# Editing a minibinder against a PD(D/E)XK endonuclease domain-containing protein

Target, from Bacteroidota (possibly one domain of the protein): MNNQFPNEHLYFGKAGHLFVMSEFLLRGWNVAIPEVDVGDDIFVVKDFNGELVRVQVKTSKAIYLKNGGYTAQFKLSLKQLRDSIKEVSYVLVVREIENWNQPIIIDQETLLGLYENQSSGSEYKDNLTLRLTFKNGKVTNKQIDLTEYQNNFEDFIIF

Starting binder, 83 residues: MSEMQRRTLRRFLITLDRILARVEEKFGGSNSPRKREIDREIAKLRELMDRKFSDGVTPSERLELNQEVKRAFRKIRRLILRR

Computed backbone of the complex, before any changes:
């Protein structure tokens, strides 16, 4: 798709970033943007216990299929995914024609396990590429059913 | 046990401690049917956690158990919060 204006991809990413922050706020979680802006990282604070969770937001546009549904592709850093020191949770969100979809929420250990133990995604250089298919009420990558992770904010709403 | 697994165990133990405190606050001393159901689910959760973090579990089994633990936490949360 051609850019409608300069740096459109940066504005698109930020828009998804803000949408995800809004979704956490609606569920009673406070949000913050780190002073040093490293892209799509946000902090989510569990107001109940004050715990801070680092969240990486990835955005993609829907590519519609002729037989219904759509796909969207995401690129994730394998270095970050394998970082045992700085925990991160991933939120993958897709822009449909008029709205953002229900985000996919997966913690670091789970996503690494899906990649390493069930061959979710594809490696290219230092990145993991995830192509998700949204069809018939399911979310899949290859033959792996990821529907359980859609709209799964409950990992952040624990006592 | 790997560093990532140690992180996850620590998080699960903290969550379990909070659940136990909330159950005591809301149901302390009670022997209602709902309290008994919560106690049974907590026992299942503990068993799942023991299995997930044991040495003999394959990586694929560990991933499955991780999801079972999360589902157990969600079920217990819903039982506690049910009006």

The site is largely acidic. Binder helix 1 runs from target S84, E87 and E109 toward I158 and F159, helix 2 reaches target E109, and helix 3 faces target D107, T110, E148, E154 and D155. All structures and outcomes here come from predicted interfaces and their scores, not from measured affinities. Each variant is built on and compared with the best so far, the working design.

## The F159 patch and the salt bridges

I19F, in helix 1, is predicted to be severely damaging. The isoleucine rests against target F159, whereas the variant cannot be placed reliably. Phenylalanine is also hydrophobic, so its bulk or shape is the likely problem.

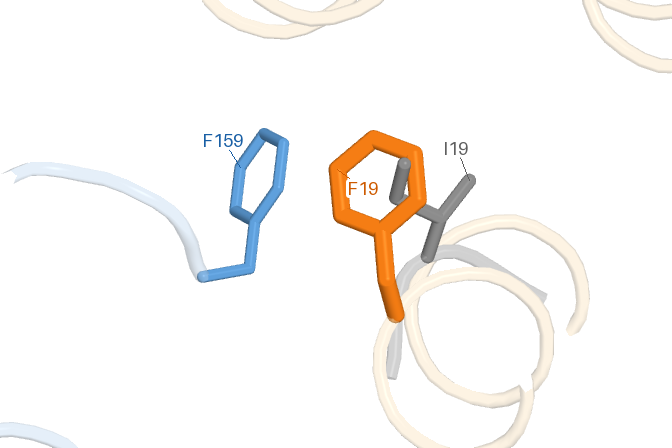
I19F laid onto the earlier pose beside target F159, with the old side chain gray, the new one orange and the target blue. In every panel, a dashed line is a polar contact in that particular model; the discussion ignores those that don't recur across predictions.

R74Y, in helix 3, is strongly disfavored by the calculation. The arginine forms salt bridges with target E148, E154 and D155, and with tyrosine no convincing complex emerges. A neutral ring probably cannot balance that cluster of negative charge.

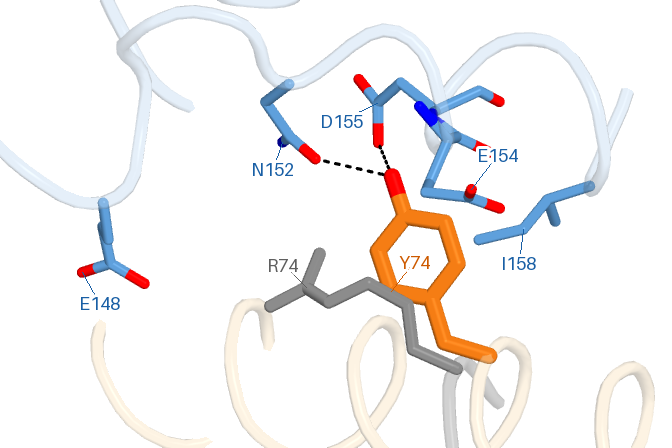
R74Y with target E148, N152, E154, D155 and I158.

Together, R71D and I80R in helix 3 are far inferior by the score. Binder R71 pairs with target E148, while I80 has no consistent partner. The variant's placement is uncertain. Putting an acid opposite an acid is a plausible cause, but neither edit is tested alone.

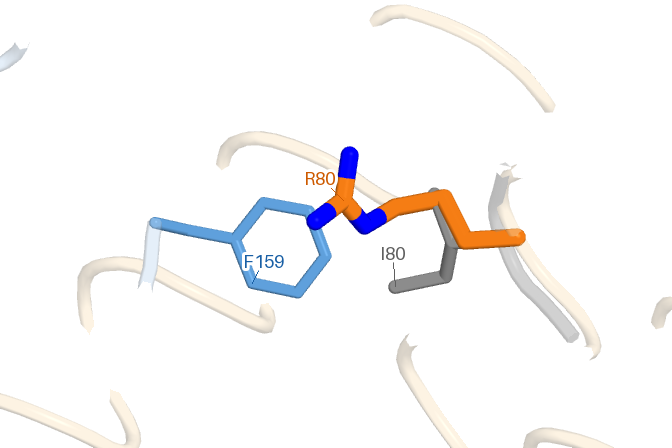
I80R laid onto the earlier pose, with target F159.

R7E, in helix 1, is predicted to impair binding greatly. The arginine hydrogen-bonds to target Q108 and the S84 backbone and forms a salt bridge with E87. Glutamate cannot donate those bonds and should repel target E87, which may explain why the variant finds no dependable pose.

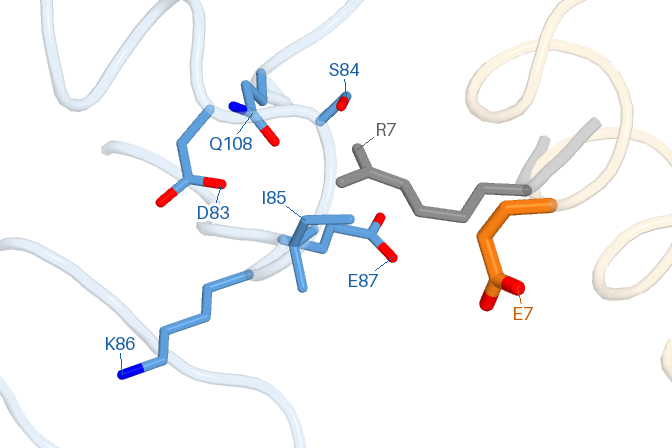
R7E laid onto the earlier pose, with target D83 through E87 and Q108.

Combining R18I and I19T in helix 1 is heavily disfavored by the calculation. Both original side chains lie against target F159, and binder R18 also meets target N49. With no trustworthy model of the variant, the lost charge and the smaller, more polar threonine both remain suspects.

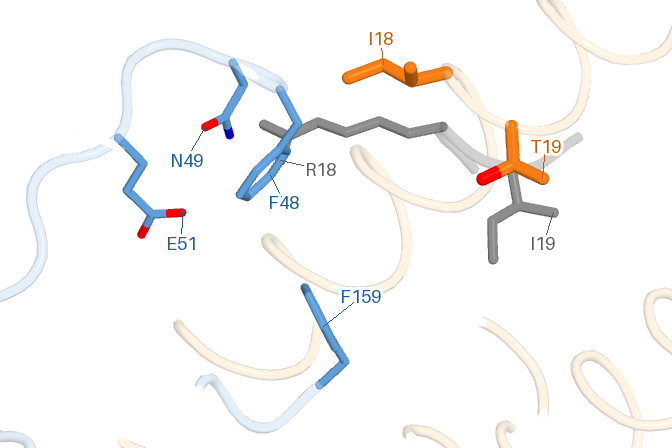
R18I and I19T with target F48, N49, E51 and F159.

R11K with K70N is predicted to be very damaging. R11 in helix 1 bridges target E51 and E87, while K70 in helix 3 bridges target D107 and D155 and hydrogen-bonds to T110. No clear binding mode survives. Lysine shortens one side chain and asparagine neutralizes the other, and either could matter.

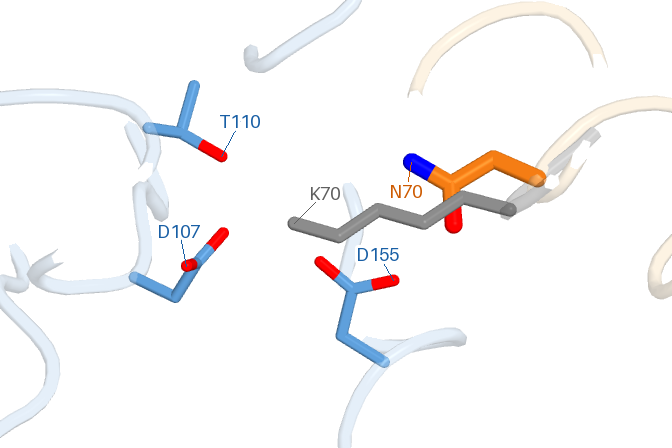
K70N laid onto the earlier pose, with target D107, T110 and D155.

The variant carrying R7Y and R74Y is much inferior by the score. It replaces the arginines facing target E87 and the acids around E154, and its docking is unresolved. This fits the earlier single edits in suggesting that these positions need positive charge.

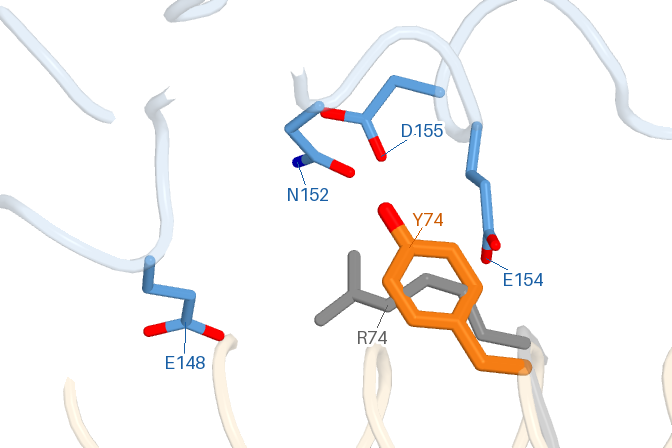
R74Y laid onto the earlier pose, with target E148, N152, E154 and D155.

## Around target E109 and T110

N66H, in helix 3, is predicted to improve binding greatly and becomes part of the working design. Asparagine hydrogen-bonds to target T110. Histidine keeps that bond, adds another to target D107 and leans on E109, suggesting that a larger polar ring fits this spot better. In helix 1, Q5 gains a hydrogen bond to target E109 and R7 to the target's D83 backbone, although E3 loses touch with target S84.

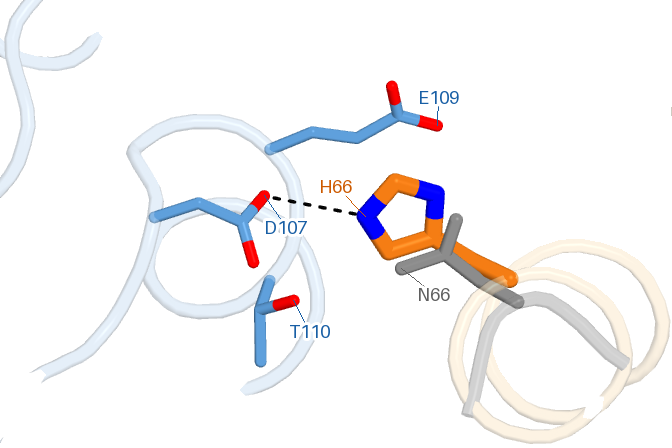
N66H with target D107, E109 and T110.

K52F, in helix 2, is sharply disfavored by the calculation. Lysine forms a salt bridge with target E109, which phenylalanine only grazes, probably leaving that acid short of a partner. The links from binder Q5 to target E109 and from binder R7 to the charge of target E87 also disappear.

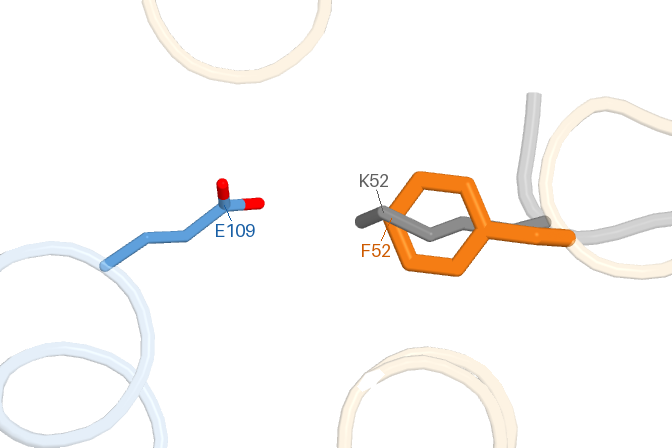
K52F with target E109.

R18G plus Q67I is predicted to be advantageous, and both edits are carried forward. In helix 1, R18's contact with target N49 and salt bridge to E51 give way to a faint touch on F159. In helix 3, Q67's hydrogen bonds to target T110 and Y149 become glancing contacts. Binder H66 gains packing against target T110, K70 against D107, and R77 bonds to the target's E154 backbone. The neighbors may settle better, but the edited residues' own contacts do not explain the gain.

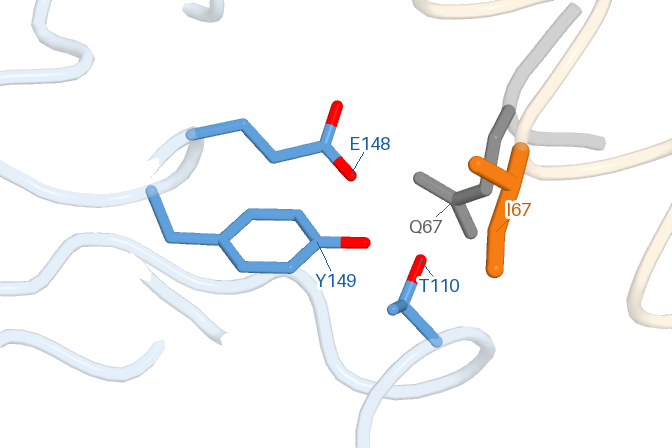
Q67I with target T110, E148 and Y149.

## Helix 3 against target E148 and E154

R71L with R74Q is predicted to impair binding severely. In the working design, both arginines pair with target E148. Leucine makes no lasting contact, and glutamine merely brushes target E87 as the binder shifts and helix 1 loses contacts too. The charges here seem to help hold the whole binder in position.

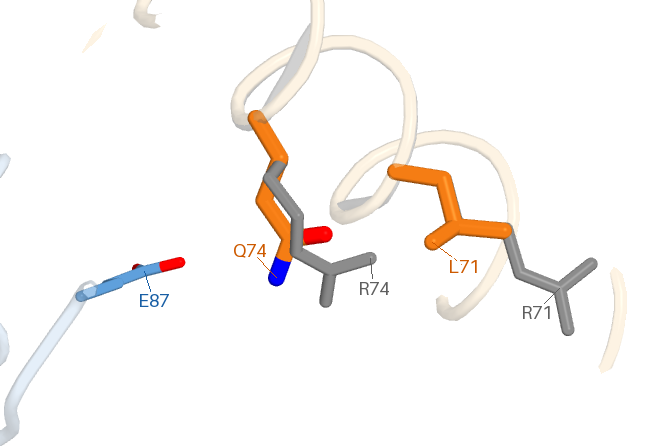
R74Q and R71L with target E87, the old binder laid onto the new pose.

At the same positions, R71Y with R74N is inferior by the score. The salt bridges go again, but tyrosine hydrogen-bonds to and lies against target E148, and asparagine does likewise with E154. These neutral contacts may compensate in part, which would explain the smaller setback.

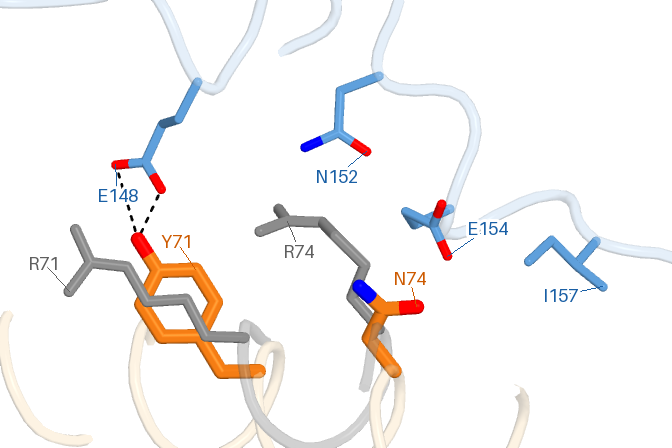
R74N and R71Y with target E148, N152, E154 and I157.

## Along helix 1 and across to helix 3

E3P is favored by the calculation and joins the working design. Glutamate sits against target S84 and I85, while proline hardly reaches S84, and binder R74 loses its packing with target E154. The contacts offer no clear reason. Proline often suits the first turn of a helix, and shedding a negative charge near an acidic target may help.

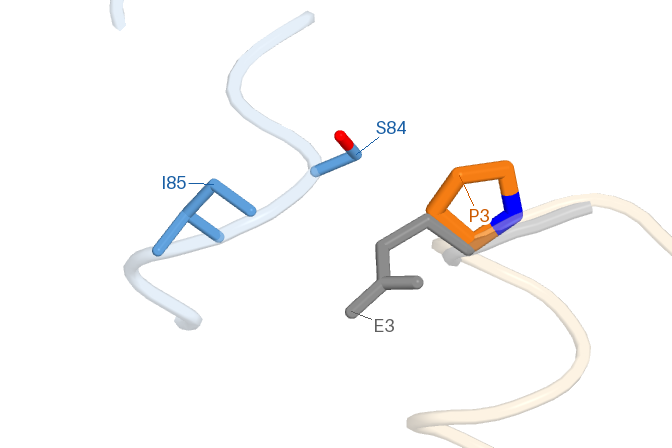
E3P with target S84 and I85.

G18W is predicted to be damaging. Glycine only skims target I158 and F159, whereas tryptophan presses against F48 and I158. Packing on target E154 also passes from binder R78 to R74. The cause is unclear, but added hydrophobic contact is evidently no guarantee of a better prediction.

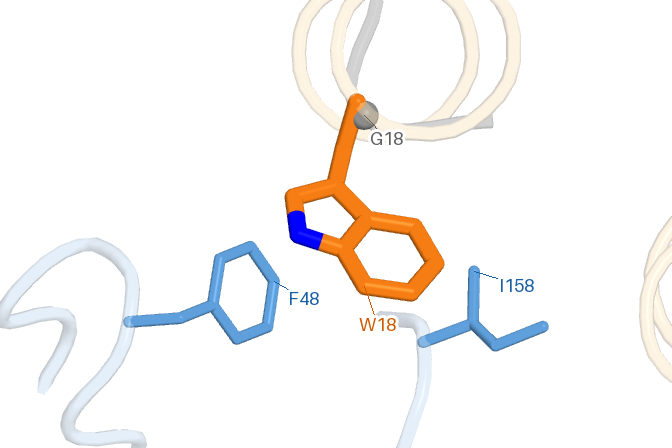
G18W with target F48 and I158.

R22Y with R74K is predicted to be tolerated, ranking about level, so the working design stays unchanged. Tyrosine rests on target F159 as R22 does. In helix 3, lysine trades R74's salt bridge with target E148 for one with E154. Positive charge at position 74 may therefore matter more than which acid it meets.

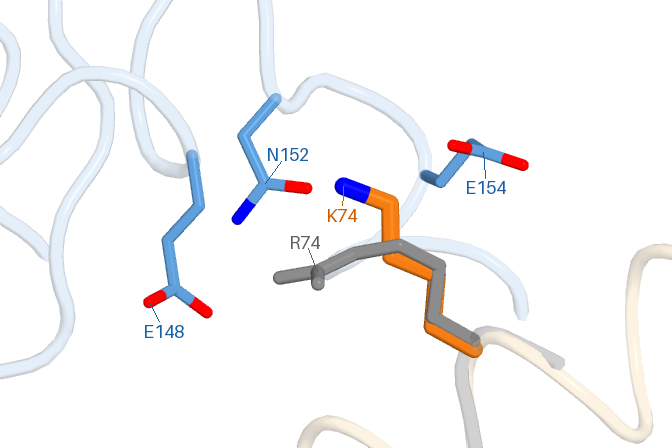
R74K with target E148, N152 and E154.

M4R paired with the reversion H66N is far inferior by the score. Methionine nestles against target S84, E109 and L112, while arginine keeps S84 and turns to E87 and Q108. Asparagine still touches target E109 but lacks histidine's hydrogen bonds to D107 and T110. The binder moves, and its R7 loses contacts with the target's D83 to E87 loop. Undoing N66H probably contributes, though M4R's share cannot be separated.

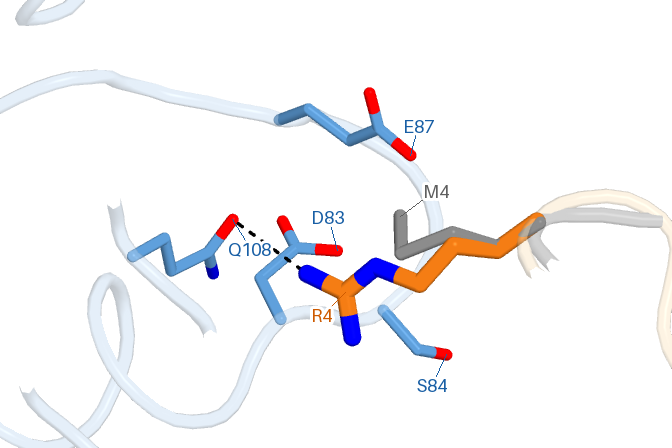
M4R with target D83, S84, E87 and Q108, the old binder laid onto the new pose.

Q5E together with I19P is strongly disfavored by the calculation. Glutamine hydrogen-bonds to target E109, whereas glutamate finds no stable partner and may be repelled. Proline retains isoleucine's contact with target F159 but could distort the middle of helix 1, whose R7 and T8 lose some contacts. Either edit could be responsible.

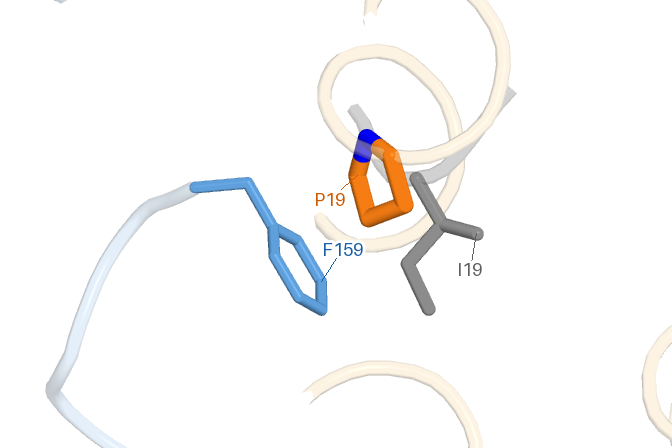
I19P with target F159.

## The whole interface

The best design carries E3P, R18G, N66H and Q67I. It is far superior to the start by the score, and its interface is predicted with confidence.

Final sequence: MSPMQRRTLRRFLITLDGILARVEEKFGGSNSPRKREIDREIAKLRELMDRKFSDGVTPSERLELHIEVKRAFRKIRRLILRR

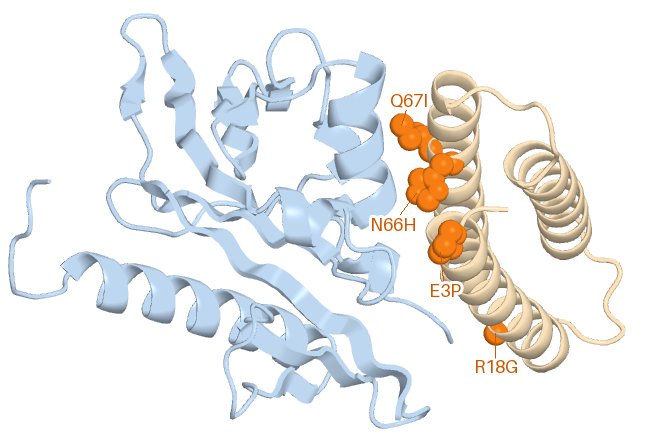
The final complex, with the target pale blue, the binder pale orange and side chains that differ from the start as orange spheres.

The predictions favor a positively charged binder face matched to the target's acids. Binder R7 and R11 serve target E87 and its surroundings, K52 meets target E109, K70 meets target D107 and D155, and R71, R74 and R78 cover target E148 and E154. Single edits support positions 7, 52 and 74 most directly, and lysine appears acceptable at 74. At position 66, the preference is for histidine, able to hydrogen-bond to target D107 and T110.

Around these polar contacts, the favored design keeps moderately sized hydrophobic side chains, with binder M4 on target L112 and binder I19, I80 and L81 around target F159. Proline is favored at position 3, and glycine at 18 with isoleucine at 67 is favored as a pair. The calculations argue against neutralizing or reversing the charges that face the acids, against bulky aromatics at positions 18 and 19, and, less certainly, against proline in mid-helix.